# Fitting a minibinder to a Klebsiella glucokinase

A tryptophan sits on a strand of the ROK family glucokinase from Klebsiella, with helices nearby. This patch was the site for an 86-residue minibinder.

Target: MLNGHDLRRDIMQQLGQPVWMANDADCFTLSEAVDGAGAGATTVFGVIIGTGCGGGIAVHQQLLSGPNAIAGEWGHNPLPGYTPERDGPPQPCYCGKTNCIESFLSGTGFARRYGEQARAEAIVAAAQNGDPRALAHWRHFIDAFARSLASVINILDPQVIVLGGGLSNVSQIYRDLPAAIVPWIFSDTCRTQIKPARFGDASGVRGAAWLPRLPGAAQGQR

Starting binder: GLRYSDSDLDGRGIVLVLPLDVPVPPVPPSDDRRAFEQMSPEDRRRLRALARRARRILAELDLEVSIREVVVGNRVRITITLSRPR

Computed backbone of the complex, before any changes:
């Protein structure tokens, strides 16, 4: 029995017309792949860093869809190379697993692991001002991010990774992250570009509008 | 009535697209208002009627509903974000 499809079908029936449905990370990725930061690239991996750590995959400007509807859910893979010495105590995830990437890389995970109810923005500002604890926390975030993206690059090898969400606005990511990735990929160099989203907060809404692209295209959630 | 499951929301927003495949001149991505102003009065009425119908139908859900008209390329679409109430 297909639970998630009942909502789309019910809306289609009541409106008497086709309806497309997708999650926000997929819509973000499609928006950026069609005419955003990933335009012109064959394969784009979109990343949203917010309360969670979402992802989407576009190939030839089409969202990758799978039978489980979880393409791009990289945030629930384990943090690559996790050790307590490097990464601190094990982190439970709401999904039931331990040490999911999301628990380390989401804005919520980043802030929680720093402690004292600190906001992610305040931690970043403190690191920029030279606070040694905040700077060490930032450096670990970049290292964990690099290890995690490298696992995606080793499988997908995208031309562009586009970042969205609150932490994606921190310019230091784009200076620090590319070099940090190289030791973890199966190549001496990394040609994958890491870019901020072009359309900011509007990107997901724009991406949804591309779902019904051509006559005969697949309908509904891909 | 309409129903949804926790997996539909899975910690994220759902985005719906309702096609009203109305051609408009291409505009910069941030200038949807210019495209809407160039639509015929009939096409604007069709767009608004579809949006009102969608809002009425979705009012049955215990969800926050945000409806927008979006221009991509040379087309206008209605997009709808569904999310949990705060």
């Amino acid at each position: 029995m297909l639970n998630g499809h009942d909502l789309r079908r019910d809306i289609m029936q009541q409106l008497g017309q086709p309806v497309w449905m997708a999650n926000d990370a997929d819509c973000f990725t499609l928006s950026e792949a069609v005419d955003g930061a990933g335009a012109g690239a064959t394969t784009v991996f979109g990343v949203i860093i917010g309360t969670g750590c979402g992802g989407g995959i576009a190939v030839h400007q089409q969202l990758l869809s799978g039978p489980n509807a979880i393409a791009g859910e990289w945030g629930h893979n384990p943090l690559p190379g996790y050790t307590p010495e490097r990464d601190g105590p094990p982190q439970p995830c709401y999904c039931g697993k331990t040490n999911c990437i999301e628990s380390f890389l989401s804005g919520t995970g980043f802030a929680r692991r720093y402690g004292e109810q600190a906001r992610a923005e305040a931690i970043v500002a403190a690191a920029q001002n030279g606070d040694p604890r905040a700077l060490a926390h930032w450096r670990h975030f970049i290292d964990a991010f690099a290890r995690s993206l490298a696992s995606v690059i080793n499988i997908l090898d995208p031309q562009v990774i586009v970042l969205g969400g609150g932490l994606s606005n921190v310019s230091q990511i784009y200076r620090d992250l590319p070099a940090a990735i190289v030791p973890w990929i199966f190549s001496d160099t990394c040609r994958t570009q890491i870019k901020p989203a072009r359309f900011g907060d509007a990107s997901g809404v724009r991406g949804a509008a591309w779902l019904p692209r051509l006559p005969g295209a697949a309908q509904g959630q891909r | 009535g309409l129903r949804y499951s926790d997996s539909d929301l899975d910690g994220r927003g759902i985005v719906l697209v309702l096609p009203l495949d109305v051609p408009v001149p291409p505009v910069p991505p941030s200038d949807d208002r210019r495209a809407f102003e160039q639509m015929s009065p009939e096409d604007r009425r069709r767009l608004r009627a579809l949006a009102r119908r969608a809002r009425r139908i979705l009012a049955e859900l215990d969800l926050e509903v945000s409806i927008r008209e979006v221009v991509v390329g040379n087309r206008v679409r209605i997009t709808i974000t569904l999310s949990r109430p705060r």

In the starting model, the binder's first strand paired with the target strand running from Trp20 to Asn23. Its second helix lay against target Ile11, Gln14 and Leu15, and its other strands covered the target helix bearing Val205, Ala208 and Ala209.

Every structure and outcome here was computed, and none was measured. Substitutions always refer to the binder, and each mutant was built from and compared with the incumbent, the best design up to that point.

## 1. Gly13Ala, Val17Ile, Arg53Phe

Predicted binding after these substitutions was far worse than that of the starting design. Binder Gly13 and Val17 had made backbone hydrogen bonds with target Asp24 and Trp20, while Arg53 bonded to the backbone of target Gln14 and Leu15. Phenylalanine cannot donate those side-chain bonds, but the mutant could not be placed reliably, leaving the cause open.

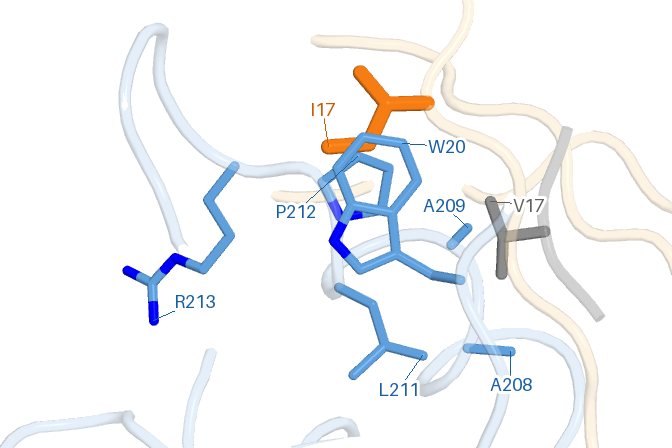
Val17Ile near target Trp20 and Pro212, overlaid on the earlier pose, with the old side chain gray, the new one orange and target residues blue. These views use one predicted model apiece and draw its polar contacts as dashes; only those that persist from model to model count as bonds in the text.

## 2. Leu16Asn, Arg53Leu, Val70Thr

Modelled binding deteriorated sharply with this set. Binder Leu16 had rested on target Ile11, Val19 and Met21, and Val70 on target Val205, Arg206 and Ala209. Putting polar groups on these largely greasy surfaces may have been costly, as may losing the hydrogen bonds of Arg53. No dependable pose emerged to tell.

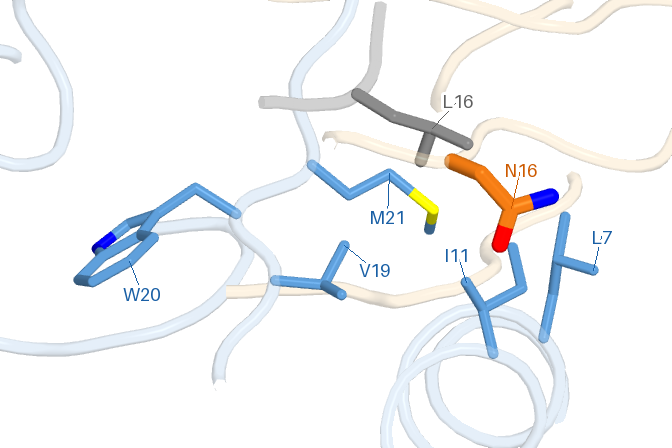
Leu16Asn near target Ile11, Val19 and Met21, overlaid on the earlier pose.

## 3. Gly13Met, Val15Met

Bearing these methionines, the binder was predicted to bind more strongly. The contacts did not explain why. Binder Gly13, in the loop before the first strand, and Val15, within it, had made backbone bonds with target Asp24 and Ala22. Their replacements only grazed the target strand. Both were carried forward in the new incumbent.

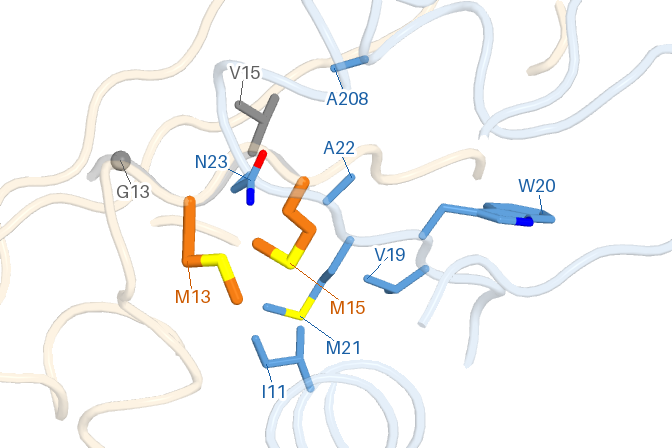
Val15Met and Gly13Met beside target Trp20, Met21, Ala22 and Asn23.

## 4. Leu16Phe, Leu50Phe, Arg77Pro

This mutant showed poorer predicted binding. Binder Phe16 gained a backbone bond with target Trp20 and packed against Ala208, Ala209 and Pro212, while Phe50 added target Leu15. However, Pro77 lost the arginine's bond to the backbone of target Ala209 and its packing on Pro212. Proline also suits strands poorly, so it may have outweighed the gains.

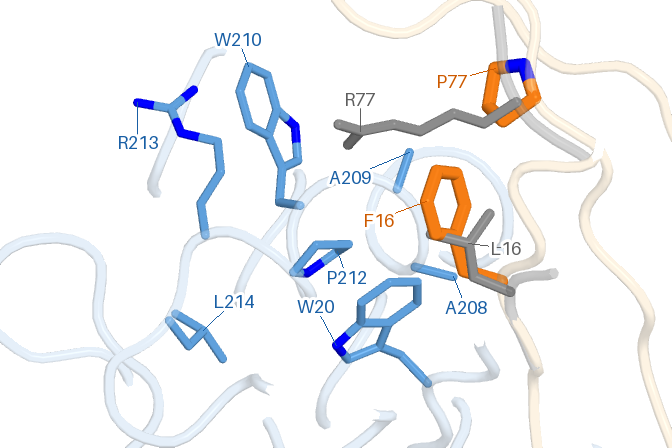
Leu16Phe and Arg77Pro with target Trp20, Ala209 and Pro212.

## 5. Met15Val, Leu16Lys, Asp32Tyr

This mutant's computed grip was much looser than before. Binder positions 15 and 16 only brushed the target before and after, and position 32, in the first helix, made no lasting contact. Binder Thr79 lost target Ala208. Lysine's charge may have suited the hydrophobic surroundings badly, though the contacts explained little of so large a drop.

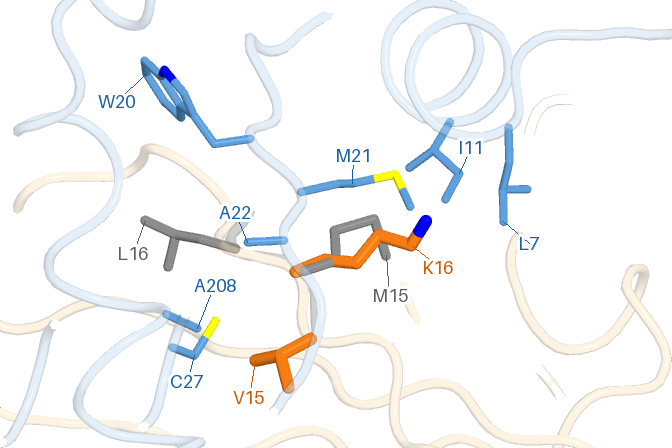
Met15Val and Leu16Lys near target Trp20, Met21 and Ala208.

## 6. Val17Pro, Leu50Met, Leu58Val

Predicted binding fell far below that of the incumbent. Binder Pro17 touched target Trp20 and made a backbone bond to Gln17, but proline lacks the amide hydrogen used in regular strand pairing. Met50 kept its contact with target Gln17, whereas the shorter Val58 no longer reached target Ile11. Binder Leu2 also left Ile11, suggesting that this patch was less well covered.

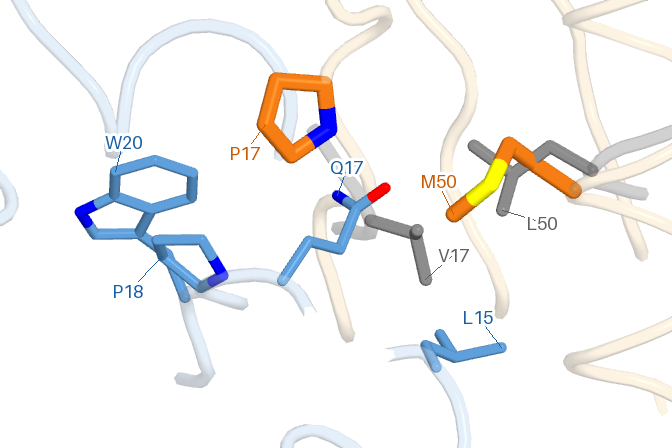
Val17Pro and Leu50Met near target Gln17 and Trp20, with the old binder overlaid on the new pose.

## 7. Met13Gly, Met15Val, Val72Asp

Modelled binding deteriorated greatly here. The reversions restored backbone bonds with target Asp24 and Ala22. On the binder's second strand, Asp72 formed a salt bridge with target Arg213 but gave up valine's packing on Trp210. Binder Val70, Arg77 and Thr79 also lost packing on the target helix. The salt bridge apparently could not offset that thinner coverage and the loss of the methionines.

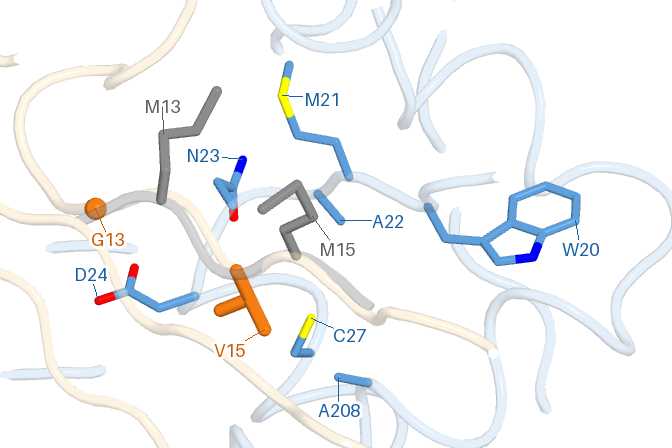
Met15Val and Met13Gly beside target Ala22, Asp24 and Cys27.

## 8. Val17Ser, Val70Met, Thr79Val

With these substitutions, the binder was expected to bind more strongly. Binder Val17 had hardly touched the target in the incumbent. Ser17 paired with the backbone of target Trp20, hydrogen-bonded to the backbone of Ala208, and packed against Leu211 and Pro212. A small hydroxyl group seems well suited to this junction of strand and helix.

Binder Met70 traded target Ala209 for Val205, which the nonpolar Val79 also reached. Elsewhere, binder Asp10 and Met13 gained hydrogen bonds to target Tyr94 and Asp24. No substitution could be credited alone, and all three joined the methionines in the new incumbent.

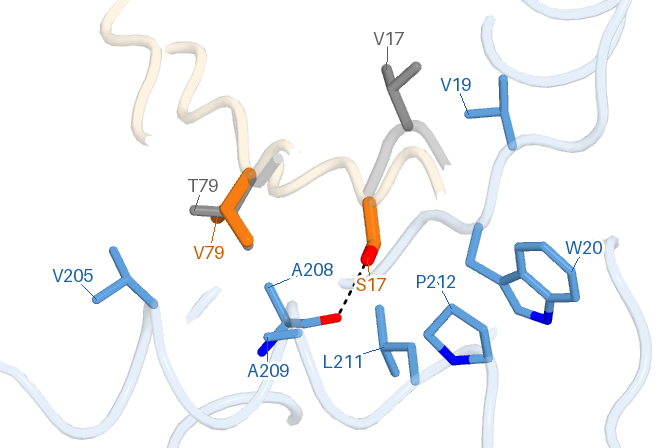
Val17Ser and Thr79Val with target Trp20, Val205, Ala208 and Pro212.

## 9. Arg3Lys, Ile57Val

This mutant showed essentially unchanged predicted binding. Near the binder's N-terminus, Lys3 settled against target His5, which arginine had only skimmed. In the second helix, Val57 kept isoleucine's contacts with target Gln14 and Leu15. Both swaps preserved the side chain's character, which probably explains the tolerance. The incumbent stayed.

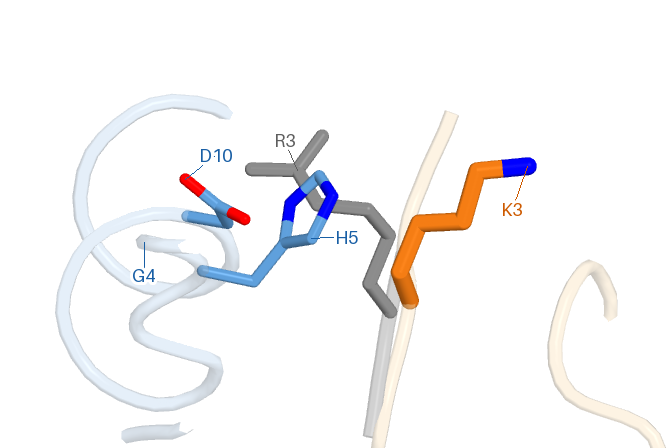
Arg3Lys near target Gly4, His5 and Asp10.

## 10. Ala54Leu, Arg68Met

The modelled grip of this mutant was looser than before. Binder Leu54 packed on target Leu15, which alanine had scarcely reached, and Met68 kept arginine's contact with target Val205. Meanwhile, binder Leu18 lost target Leu15 and binder Leu50 lost target Gln17. The larger residue at 54 may simply have displaced its neighbours.

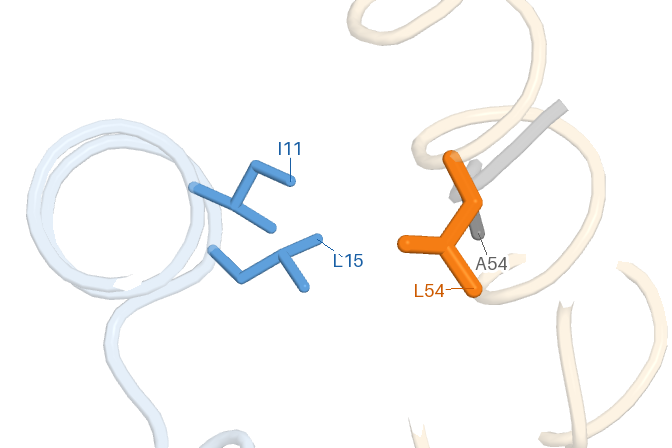
Ala54Leu beside target Ile11 and Leu15.

## 11. Ser17Phe, Ala54Leu

Predicted binding was far worse than the incumbent's. Binder Leu54 again met target Leu15. Phe17 lay against target Trp20 and Pro212 but lost serine's hydrogen bonds to Trp20 and Ala208. The pose shifted, and the binder loop lost its bonds to target Tyr94 and Asp24. The ring was plausibly too bulky for serine's place.

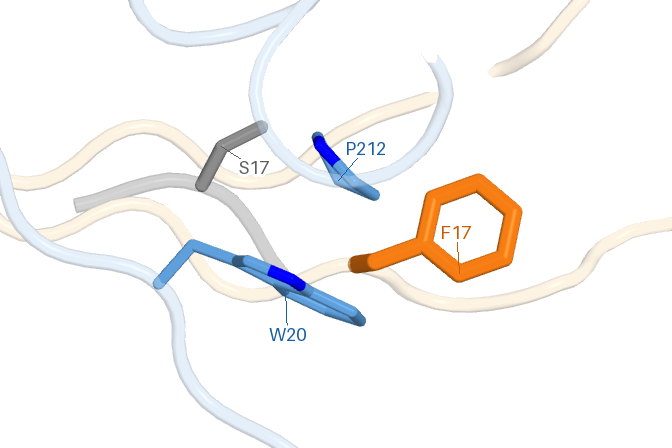
Ser17Phe near target Trp20 and Pro212, with the old binder overlaid on the new pose.

## 12. Ile14Asn, Ala54Tyr, Arg77Leu

Computed binding deteriorated severely, and no trustworthy pose was found. Binder Ile14 had packed on target Met21, Ala54 had sat close to target Leu15, and Arg77 had bonded to the backbone of target Ala209. Lost hydrophobic packing, crowding and a missing hydrogen bond were all possible causes.

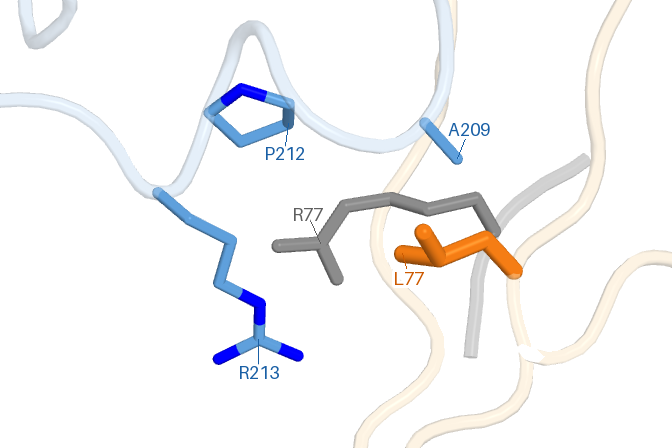
Arg77Leu with target Ala209, Pro212 and Arg213.

## 13. Arg12Asn, Ser17Trp, Pro29Glu

Carrying these changes, the binder was predicted to bind much less strongly. Binder Trp17 kept the backbone pairing with target Trp20 and packed widely, but lost the bond to Ala208. Asn12 gave up the salt bridge with target Glu73, and Glu29 left target Phe199 and Arg206. As with Phe17, the pose shifted and the bonds to target Tyr94 and Asp24 went, again suggesting too much bulk.

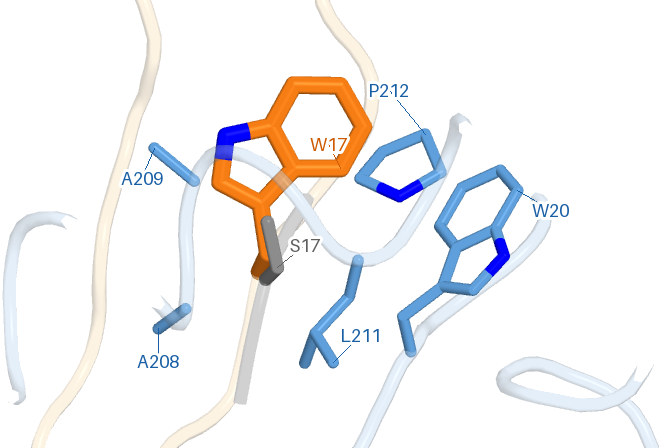
Ser17Trp among target Trp20, Ala208, Leu211 and Pro212.

## 14. Leu2Met, Pro29Asp, Arg53Val

This mutant showed poorer modelled binding. Binder Met2 lost leucine's packing on target Asp10 and Ile11. Asp29 formed a salt bridge with target Arg206, but came close to the like charge of target Asp35. Val53 still touched target Leu15 but could not bond to its backbone. Together, these losses probably outweighed the new ion pair.

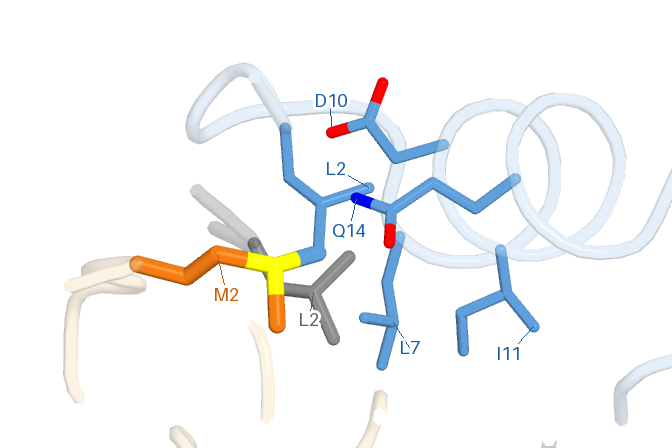
Leu2Met near target Asp10, Ile11 and Gln14.

## 15. Met15Val, Ser17Val

With both starting valines restored, the predicted grip was looser than before. Backbone pairing with target Ala22 and Trp20 survived. In this incumbent, however, binder Met15 had reached target Asp24, Cys27, Gly204, Val205 and Ala208, and valine kept only Cys27. Val17 lost the hydrogen bond to target Ala208. These side chains therefore seemed to matter beyond strand pairing, though their shares could not be separated.

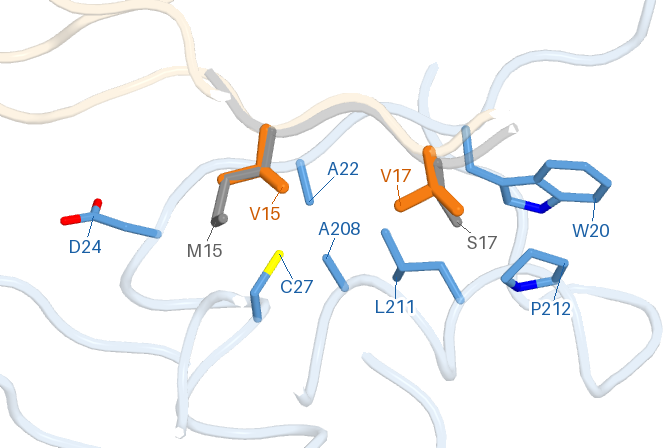
Met15Val and Ser17Val with target Trp20, Ala22, Cys27 and Ala208.

## What this target wants

The best design overall was mutant 8, carrying Gly13Met, Val15Met, Val17Ser, Val70Met and Thr79Val. Its modelled interface was confident, and its predicted binding was far better than at the start.

Final binder: GLRYSDSDLDGRMIMLSLPLDVPVPPVPPSDDRRAFEQMSPEDRRRLRALARRARRILAELDLEVSIREMVVGNRVRIVITLSRPR

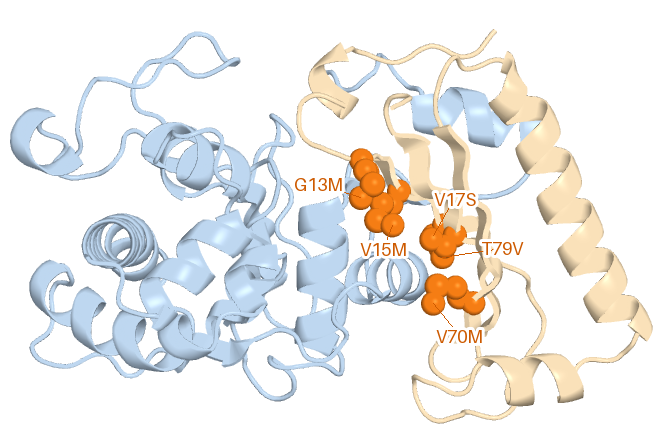
The final complex, with the target pale blue, the binder pale orange and side chains that differ from the start as orange spheres.

The predictions favor a binder strand paired with target Trp20 and Ala22, extended by Met13 bonding to target Asp24. Binder position 15 appears to want a long, flexible hydrophobic side chain, and position 17 a small hydrogen-bond donor that reaches target Ala208. Hydrophobic residues at binder 14, 16, 18 and 58 cover target Ile11, Leu15, Val19 and Met21, while those at 70, 72 and 79 cover the target helix from Val205 to Trp210.

The models also favor keeping binder Arg53 and Arg77 for their bonds to the target backbone, and Arg12 for target Glu73. They lean against prolines within the binder's strands, aromatic rings at 17, larger residues at 54, and polar groups at 14, 16 or 72. Because substitutions always came in groups, each of these preferences remains an inference.